Scientist: One tryptophan stands out in this target, in a loop just before the chain ends. The target is a LysM domain protein from Lactobacillales, possibly just one domain of it: MTPAATTQASTTTTATAATTSSSKEWIAQKESGGSYTATNGQLIGRYQLSASYLNGDYSAANQEKVADQYVTSRYGSWDAAKSFWLSNGWY

The starting binder is a nanobody, numbered sequentially: QVQLVQSGGGLVQAGGSLRLSCAASVRISSFYDMGWYRQAPGKQRELVADITSDGRTGYADSGKGRFTISRDNAKNTVYLQMNRLKPEDTAVYYCHALLVSNLTDTAWGQGTQVTVSS

Computed backbone of the complex, before any changes:
């Protein structure tokens, strides 16, 4: 669950810091430090996606699009992807 | 198109074990990320375990420590060993293949019911 749209003052919401709670950004920082030009073998860019998923288009815009598609298809949400990453050290 | 044929489900008492099998019509090592998903009535389908084309495995928290995904490359078959089953594991389990060179080339198995009685 992503509470980024609404943060209630109630402590029961376990209010999250919006600047640090984005699971997509968290994964980007863990995978590449945020760099669109990072590489590690076949892993390319900000989200360290397989080069085959990017199909030769390594632009930042395509990295963003494909990362969203990959995560939605496999996990349903970036929050679920982060949970998987924490359990496995990769996503 | 890859065809995935599943087997191995059924009814089991809580605490028991099952092994699900998913046979692919083509070679899967080096070409496909494979995964097991499940869907209980009224719930969204969720990833349970996956194995990448290069053999790296991962697990959702719901089955971590109890479920093991593996692959037999000679048989082009992926397995999910499920131990210490709980009633909340009751669901239809689906095998999934994703071609690593083309994200639109996916396939699903036919689904197999797993029912865990108390």
């Amino acid at each position: 669950m992503t509470p980024a749209a609404t943060t209630q003052a109630s402590t029961t919401t376990t209010a999250t810091a919006a600047t640090t709670s984005s699971s997509k950004e968290w994964i980007a920082q863990k995978e590449s430090g945020g760099s669109y030009t990072a590489t590690n073998g076949q892993l390319i860019g900000r989200y360290q996606l397989s080069a085959s998923y990017l199909n030769g288009d390594y632009s930042a815009a395509n990295q963003e699009k494909v990362a969203d598609q990959y995560v939605t298809s496999r996990y349903g949400s970036w929050d679920a992807a982060k949970s998987f990453w924490l359990s496995n050290g990769w996503y | 198109q890859v065809q995935l044929v599943q087997s191995g489900g059924g009814l089991v008492q809580a605490g028991g074990s099952l092994r699900l099998s998913c046979a692919a019509s083509v070679r899967i090592s080096s070409f496909y990320d494979m995964g097991w998903y499940r869907q209980a009535p009224g719930k969204q389908r969720e990833l349970v375990a996956d194995i990448t084309s290069d053999g790296r495995t991962g697990y959702a928290d719901s089955g971590k420590g109890r479920f093991t995904i593996s692959r037999d490359n000679a048989k082009n078959t992926v397995y999910l060993q499920m131990n210490r089953l709980k009633p909340e594991d009751t669901a239809v389990y689906y095998c999934h293949a994703l071609l690593v060179s083309n994200l639109t080339d996916t396939a699903w198995g036919q689904g197999t019911q797993v029912t865990v009685s108390s």

Colleague: Every structure and outcome here is computed rather than measured, with a model's interface score standing in for binding.

Scientist: The first round pairs Gly58→Val in the binder's CDR2 with Val100→Tyr in CDR3. The start has no reliable pose, so neither has known contacts. What happens?

Colleague: The pair is computed to be unfavorable. The pose stays uncertain, leaving no contacts to explain why.

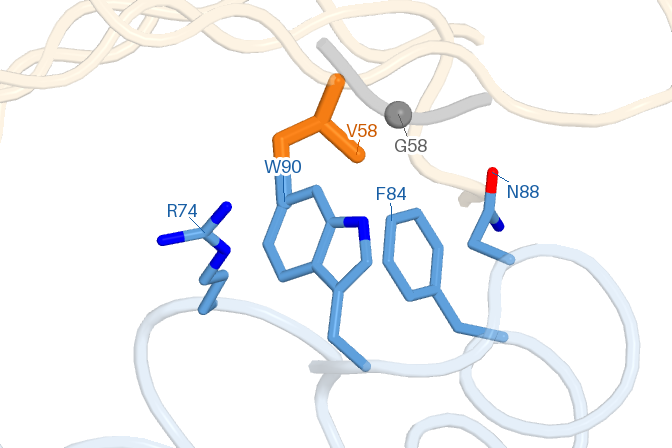
Gly58→Val near target Arg74, Phe84, Asn88 and Trp90, with the old side chain gray, the new one orange and target residues blue. In every panel, a dashed line is a polar contact in that particular model; some don't hold up in repeat predictions, and the text doesn't count them.

Scientist: And Asp50→Asn in CDR2 with Leu98→Lys in CDR3, from the same start?

Colleague: That is a poorer predicted binder, again without a trustworthy pose.

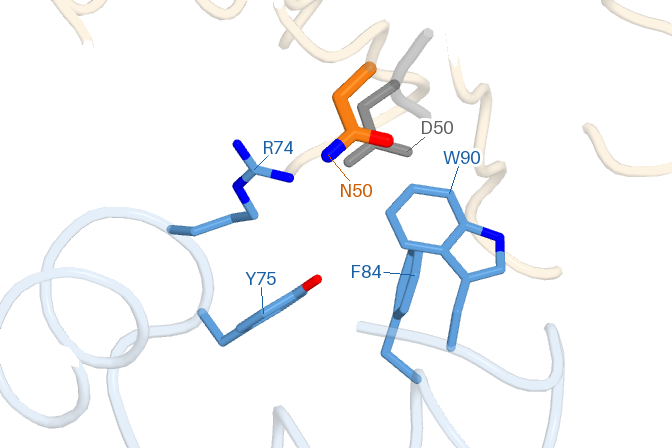
Asp50→Asn near target Arg74, Tyr75, Phe84 and Trp90.

Scientist: What about Gly58→Glu alone?

Colleague: It is superior by the score and becomes the parent sequence, which later mutations build on. A pose emerges with Glu58 against target Trp90, whose broad ring probably offers a resting place for a long side chain.

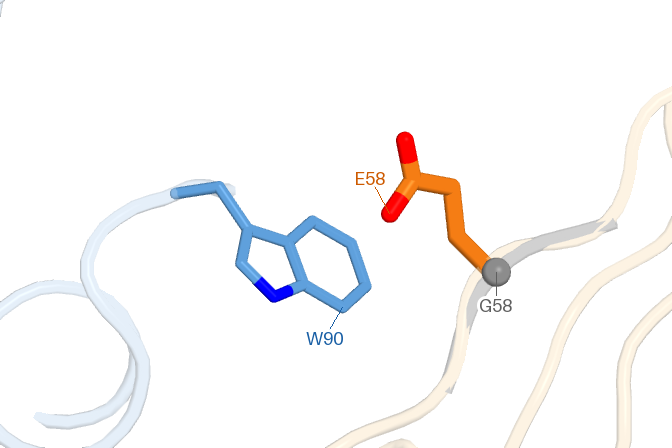
Gly58→Glu beside target Trp90, with the old binder laid onto the new pose.

Scientist: Binder Asp50 now forms a salt bridge with target Arg74. How does Asp50→Tyr fare?

Colleague: It gives a better predicted binder and is kept. Tyr50 and binder Leu98 both lie against Arg74. That packing may offset the lost charge pair, especially as binder Glu58 bridges to Arg74 in this design.

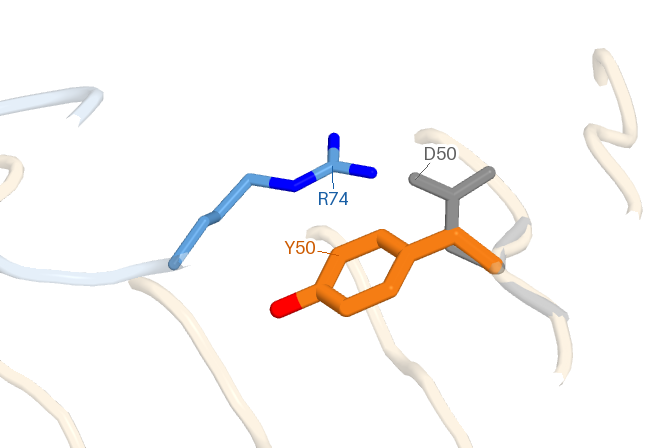
Asp50→Tyr beside target Arg74, with the old binder laid onto the new pose.

Scientist: Next come Tyr50→Phe and Leu103→Val. Tyr50 rests on target Arg74, while Leu103, in CDR3, nestles against target Tyr53, Gln69 and Tyr70, with a backbone hydrogen bond to Ser73.

Colleague: Together they are inferior by the score. Val103 keeps those partners, Phe50 adds target Trp90, and binder Leu98 shifts from target Arg74 to Tyr70. Either the missing hydroxyl or the shorter side chain could be responsible.

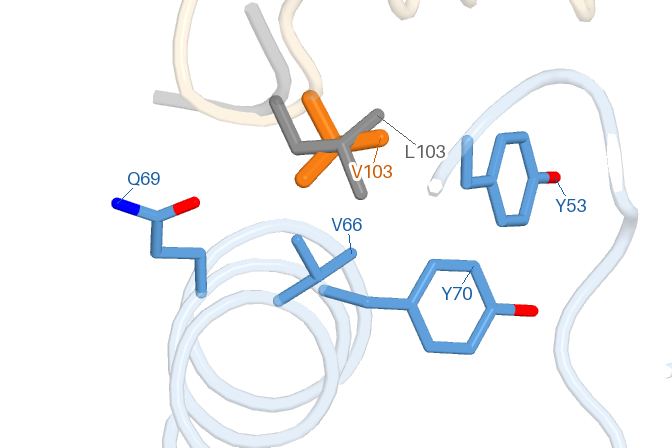
Leu103→Val among target Tyr53, Val66, Gln69 and Tyr70.

Scientist: Arg56 in CDR2 has no lasting contact with the target. What does Arg56→Gln do?

Colleague: The score is essentially level, so the parent sequence stays. Gln56 finds no partner either, which likely explains the indifference.

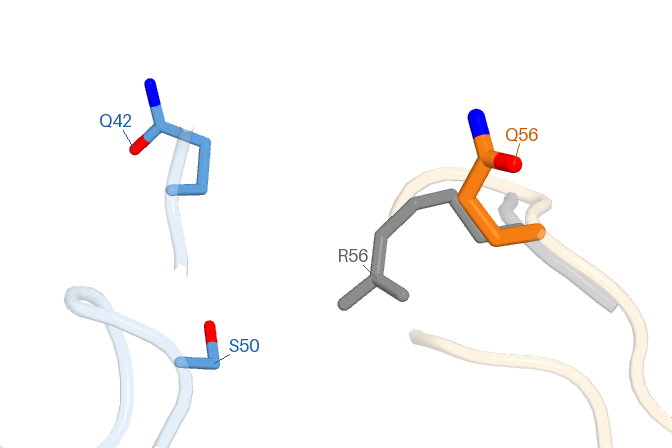
Arg56→Gln near target Gln42 and Ser50.

Scientist: And Leu103→Pro, where leucine meets target Tyr53, Gln69, Tyr70 and Ser73?

Colleague: That is a far poorer predicted binder, with no dependable pose. Proline lacks a backbone NH and restricts the loop, so it may disrupt both packing and hydrogen bonding.

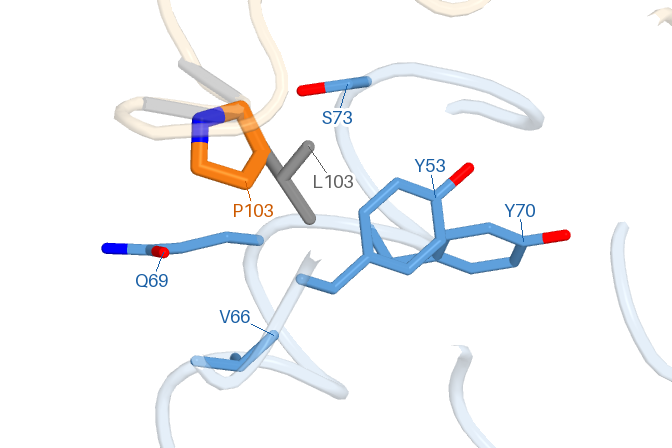
Leu103→Pro among target Tyr53, Val66, Gln69, Tyr70 and Ser73.

Scientist: Consider Asp54→Glu with Glu58→Arg, both in CDR2. Asp54 grazes target Gln42, and Glu58 bridges to target Arg74 while lying on Trp90.

Colleague: The combination is computed to be favorable and becomes the parent sequence. Glu54 just brushes target Ser52, and Arg58 stays on Trp90. Binder Asp33 now bridges to Arg74, binder Tyr50 reaches Trp90, and Leu98 loosens from Arg74. Arginine suits aromatic faces, but the two mutations' effects aren't separated here.

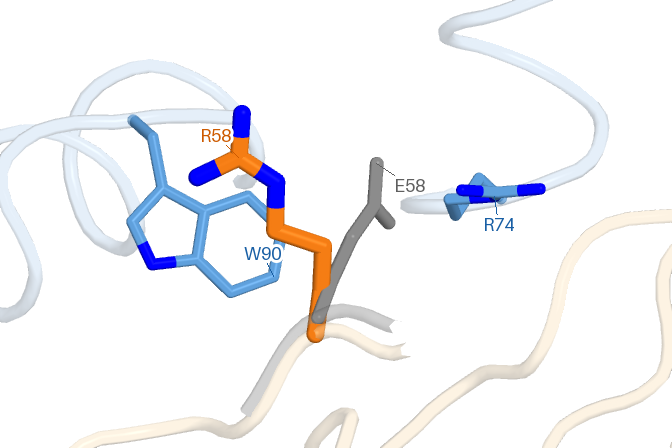
Glu58→Arg beside target Arg74 and Trp90.

Scientist: What of Ser101→Met with Thr106→Ser in CDR3? Ser101 has a backbone hydrogen bond to target Asn55, and Thr106 skims target Ser73.

Colleague: By the score, this design is inferior. Met101 keeps the bond, Ser106 loses contact, and binder Leu98 settles against Ser73. These small shifts don't clearly explain the decline.

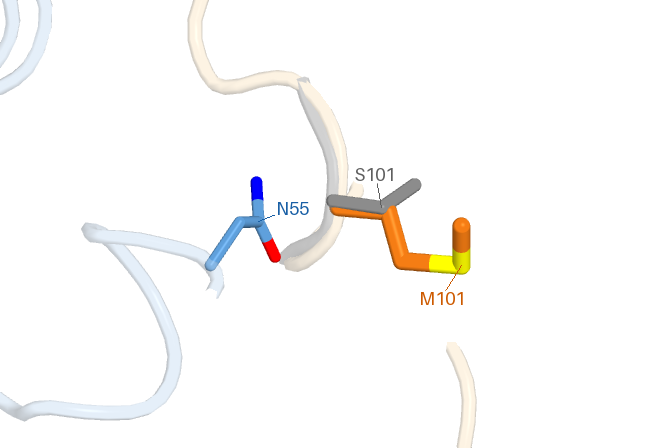
Ser101→Met beside target Asn55.

Scientist: Binder Leu98 only lightly meets target Ser73 and Arg74. How about Leu98→Ile?

Colleague: It is computed to be about neutral and isn't kept. Ile98 sits more snugly against both, but binder Leu103 loses its backbone bond to Ser73, so the effects may cancel.

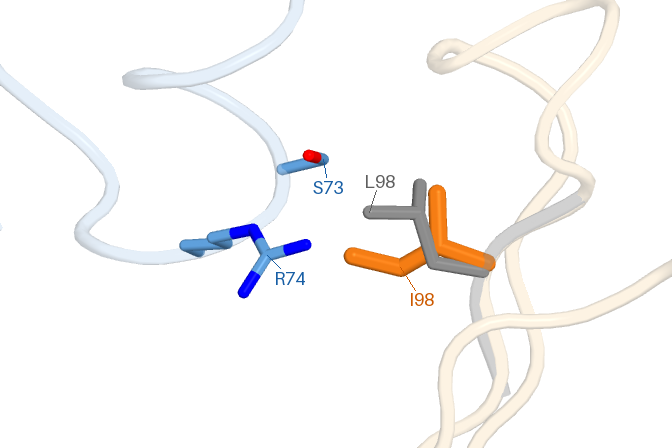
Leu98→Ile beside target Ser73 and Arg74.

Scientist: And Arg58→Gly, at the position lying on target Trp90?

Colleague: That is computed to be strongly unfavorable. Gly58 scarcely reaches target Phe84 and Trp90. Binder Leu47 leaves Trp90, Ala60 leaves Phe84, and Asp61 trades its bond to target Asn88 for one to Ser87. Binder Arg56 moves onto Trp90 and Tyr59 bonds to Asn88, without making up the loss. The long side chain apparently holds this patch in register.

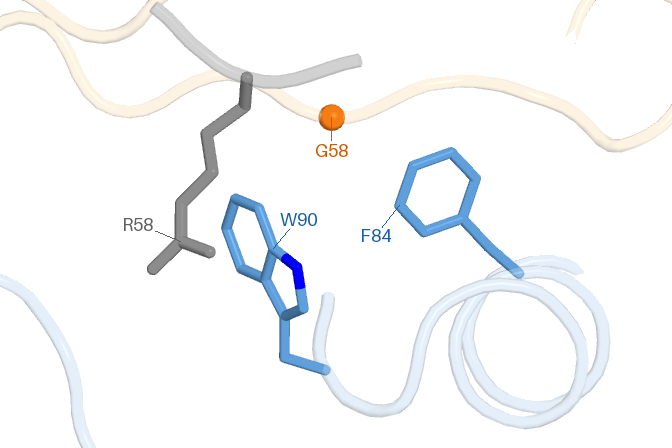
Arg58→Gly beside target Phe84 and Trp90.

Scientist: Take Leu98→Phe with Leu103→Val. Leu98 brushes target Ser73 and Arg74, and Leu103 lies against target Tyr53, Gln69 and Tyr70.

Colleague: A poorer predicted binder results. Val103 keeps its partners, and Phe98 reaches target Tyr53, Tyr70 and Arg74. Binder Asp33 packs against Arg74 and Tyr50 turns to target Tyr75, but binder Tyr37 leaves Arg74, while Leu47 and Tyr50 leave Trp90. The ring may displace the framework, though valine could also contribute.

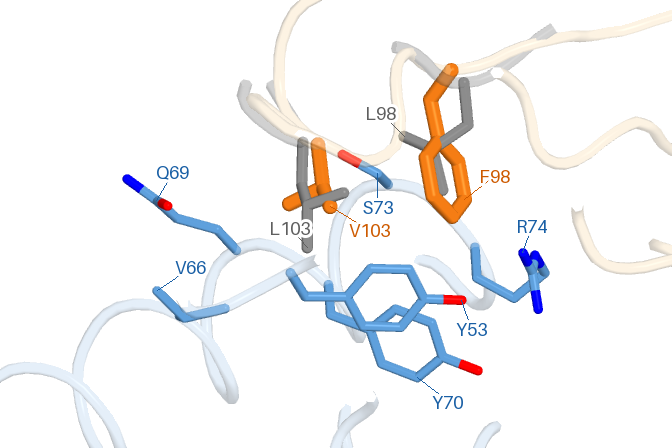
Leu98→Phe and Leu103→Val among target Tyr53, Val66, Gln69, Tyr70, Ser73 and Arg74.

Scientist: What about Glu54→Asp with Leu98→Ile? Glu54 grazes target Ser52, and Leu98 still skims Ser73 and Arg74.

Colleague: Predicted binding hardly moves, and the parent sequence stands. Asp54 makes no stable contact, and Ile98 repeats its earlier trade. The acid's length at 54 seems unimportant.

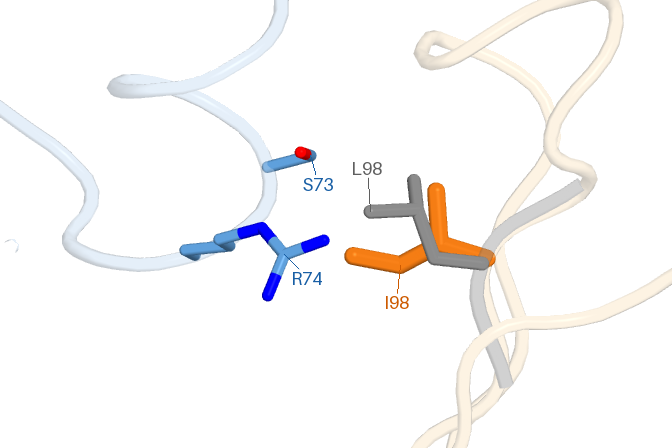
Leu98→Ile beside target Ser73 and Arg74.

Scientist: Now Tyr50→Asp with Leu98→Ile. Tyr50 hydrogen-bonds to target Arg74 and rests on it and Trp90, while Leu98 has the same light contacts.

Colleague: This is far superior by the score, and both are carried forward. Ile98 makes its usual trade and was neutral alone, which points to Asp50, at least alongside Ile98. Asp50 hardly reaches Trp90, but binder Arg58 gains hydrogen bonds to target Tyr70 and the backbone of Tyr91, despite nearing the like charge of Arg74. A small acid may give Arg58 room and temper that repulsion. With Glu58 it would have added to a cluster of negative charge, perhaps explaining why tyrosine was preferred then.

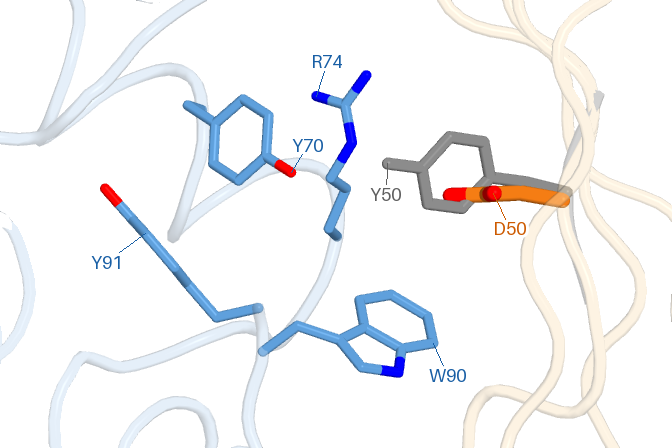
Tyr50→Asp among target Tyr70, Arg74, Trp90 and Tyr91.

Scientist: Binder Ser101 bonds to target Asn55 through its backbone. What does Ser101→Gly do?

Colleague: The mutation is computed to be highly unfavorable. Gly101 loses the bond and only grazes Asn55. Methionine kept it, so glycine's flexibility is a likelier cause than the missing hydroxyl.

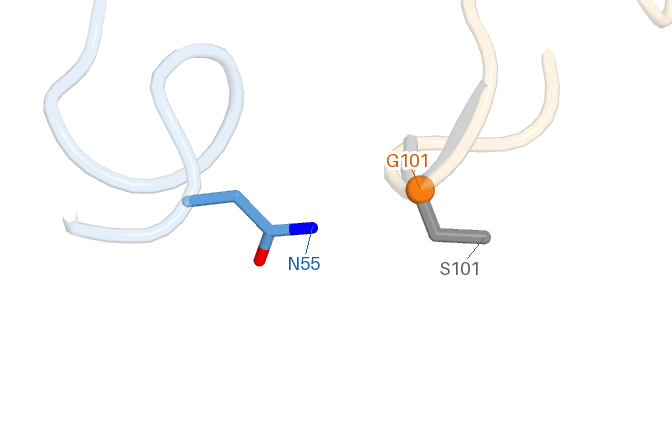
Ser101→Gly beside target Asn55.

Scientist: And Glu54→Gln with Leu103→His? Glu54 brushes target Ser52, and Leu103 sits against target Tyr53, Gln69 and Tyr70.

Colleague: That is a much poorer predicted binder, and the pose becomes unreliable. A polar ring may fit badly among the tyrosines, though losing the charge at 54 could matter too.

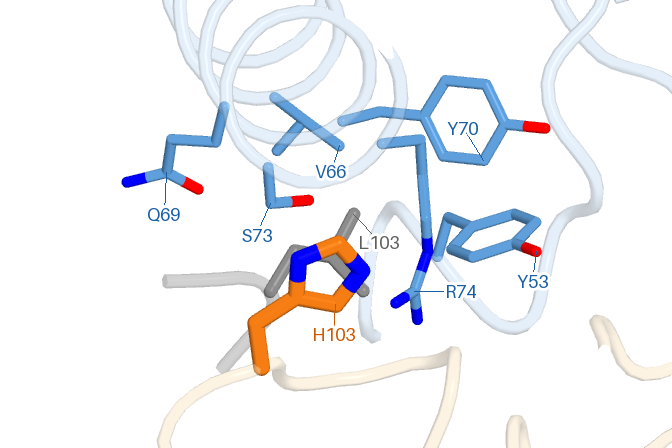
Leu103→His among target Tyr53, Val66, Gln69, Tyr70, Ser73 and Arg74.

Scientist: Which design comes out best overall?

Colleague: The one carrying Asp54→Glu, Gly58→Arg and Leu98→Ile, with Asp50 restored. It is a far better predicted binder than the start, with a confidently modelled interface: QVQLVQSGGGLVQAGGSLRLSCAASVRISSFYDMGWYRQAPGKQRELVADITSEGRTRYADSGKGRFTISRDNAKNTVYLQMNRLKPEDTAVYYCHAILVSNLTDTAWGQGTQVTVSS

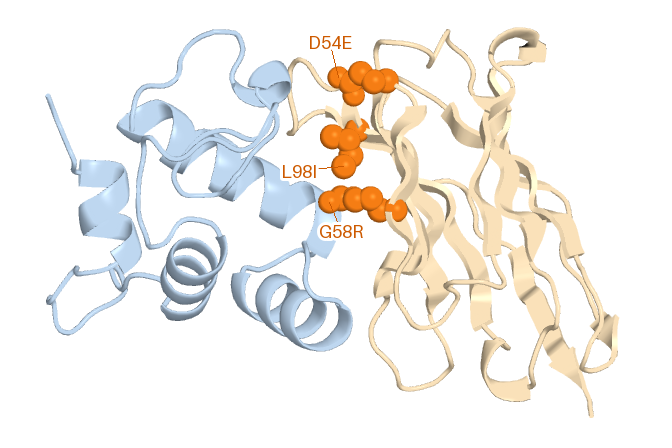
The whole final complex, with the target pale blue, the binder pale orange and side chains that differ from the start as orange spheres.

Scientist: So what does this target want from a binder?

Colleague: The predictions favor covering its aromatic patch, with binder Arg58 on target Trp90, a small acid nearby at 50, and framework Leu47 against target Tyr75, Phe84 and Trp90. Binder Ala60 and Asp61 extend that edge to target Phe84 and Asn88. Target Arg74 takes an acid at binder 33, with Tyr37 and a medium aliphatic residue at 98 alongside.

In CDR3, they favor Val100 against target Ser52 and Tyr53, a backbone at 101 that holds target Asn55, and leucine at 103 against target Tyr53, Gln69 and Tyr70. Binder 54 tolerates either acid, and 56 accepts glutamine. They disfavor glycine at 58 or 101 and proline at 103. Valine or histidine at 103 and phenylalanine at 98 also look risky, though each appears only alongside another mutation.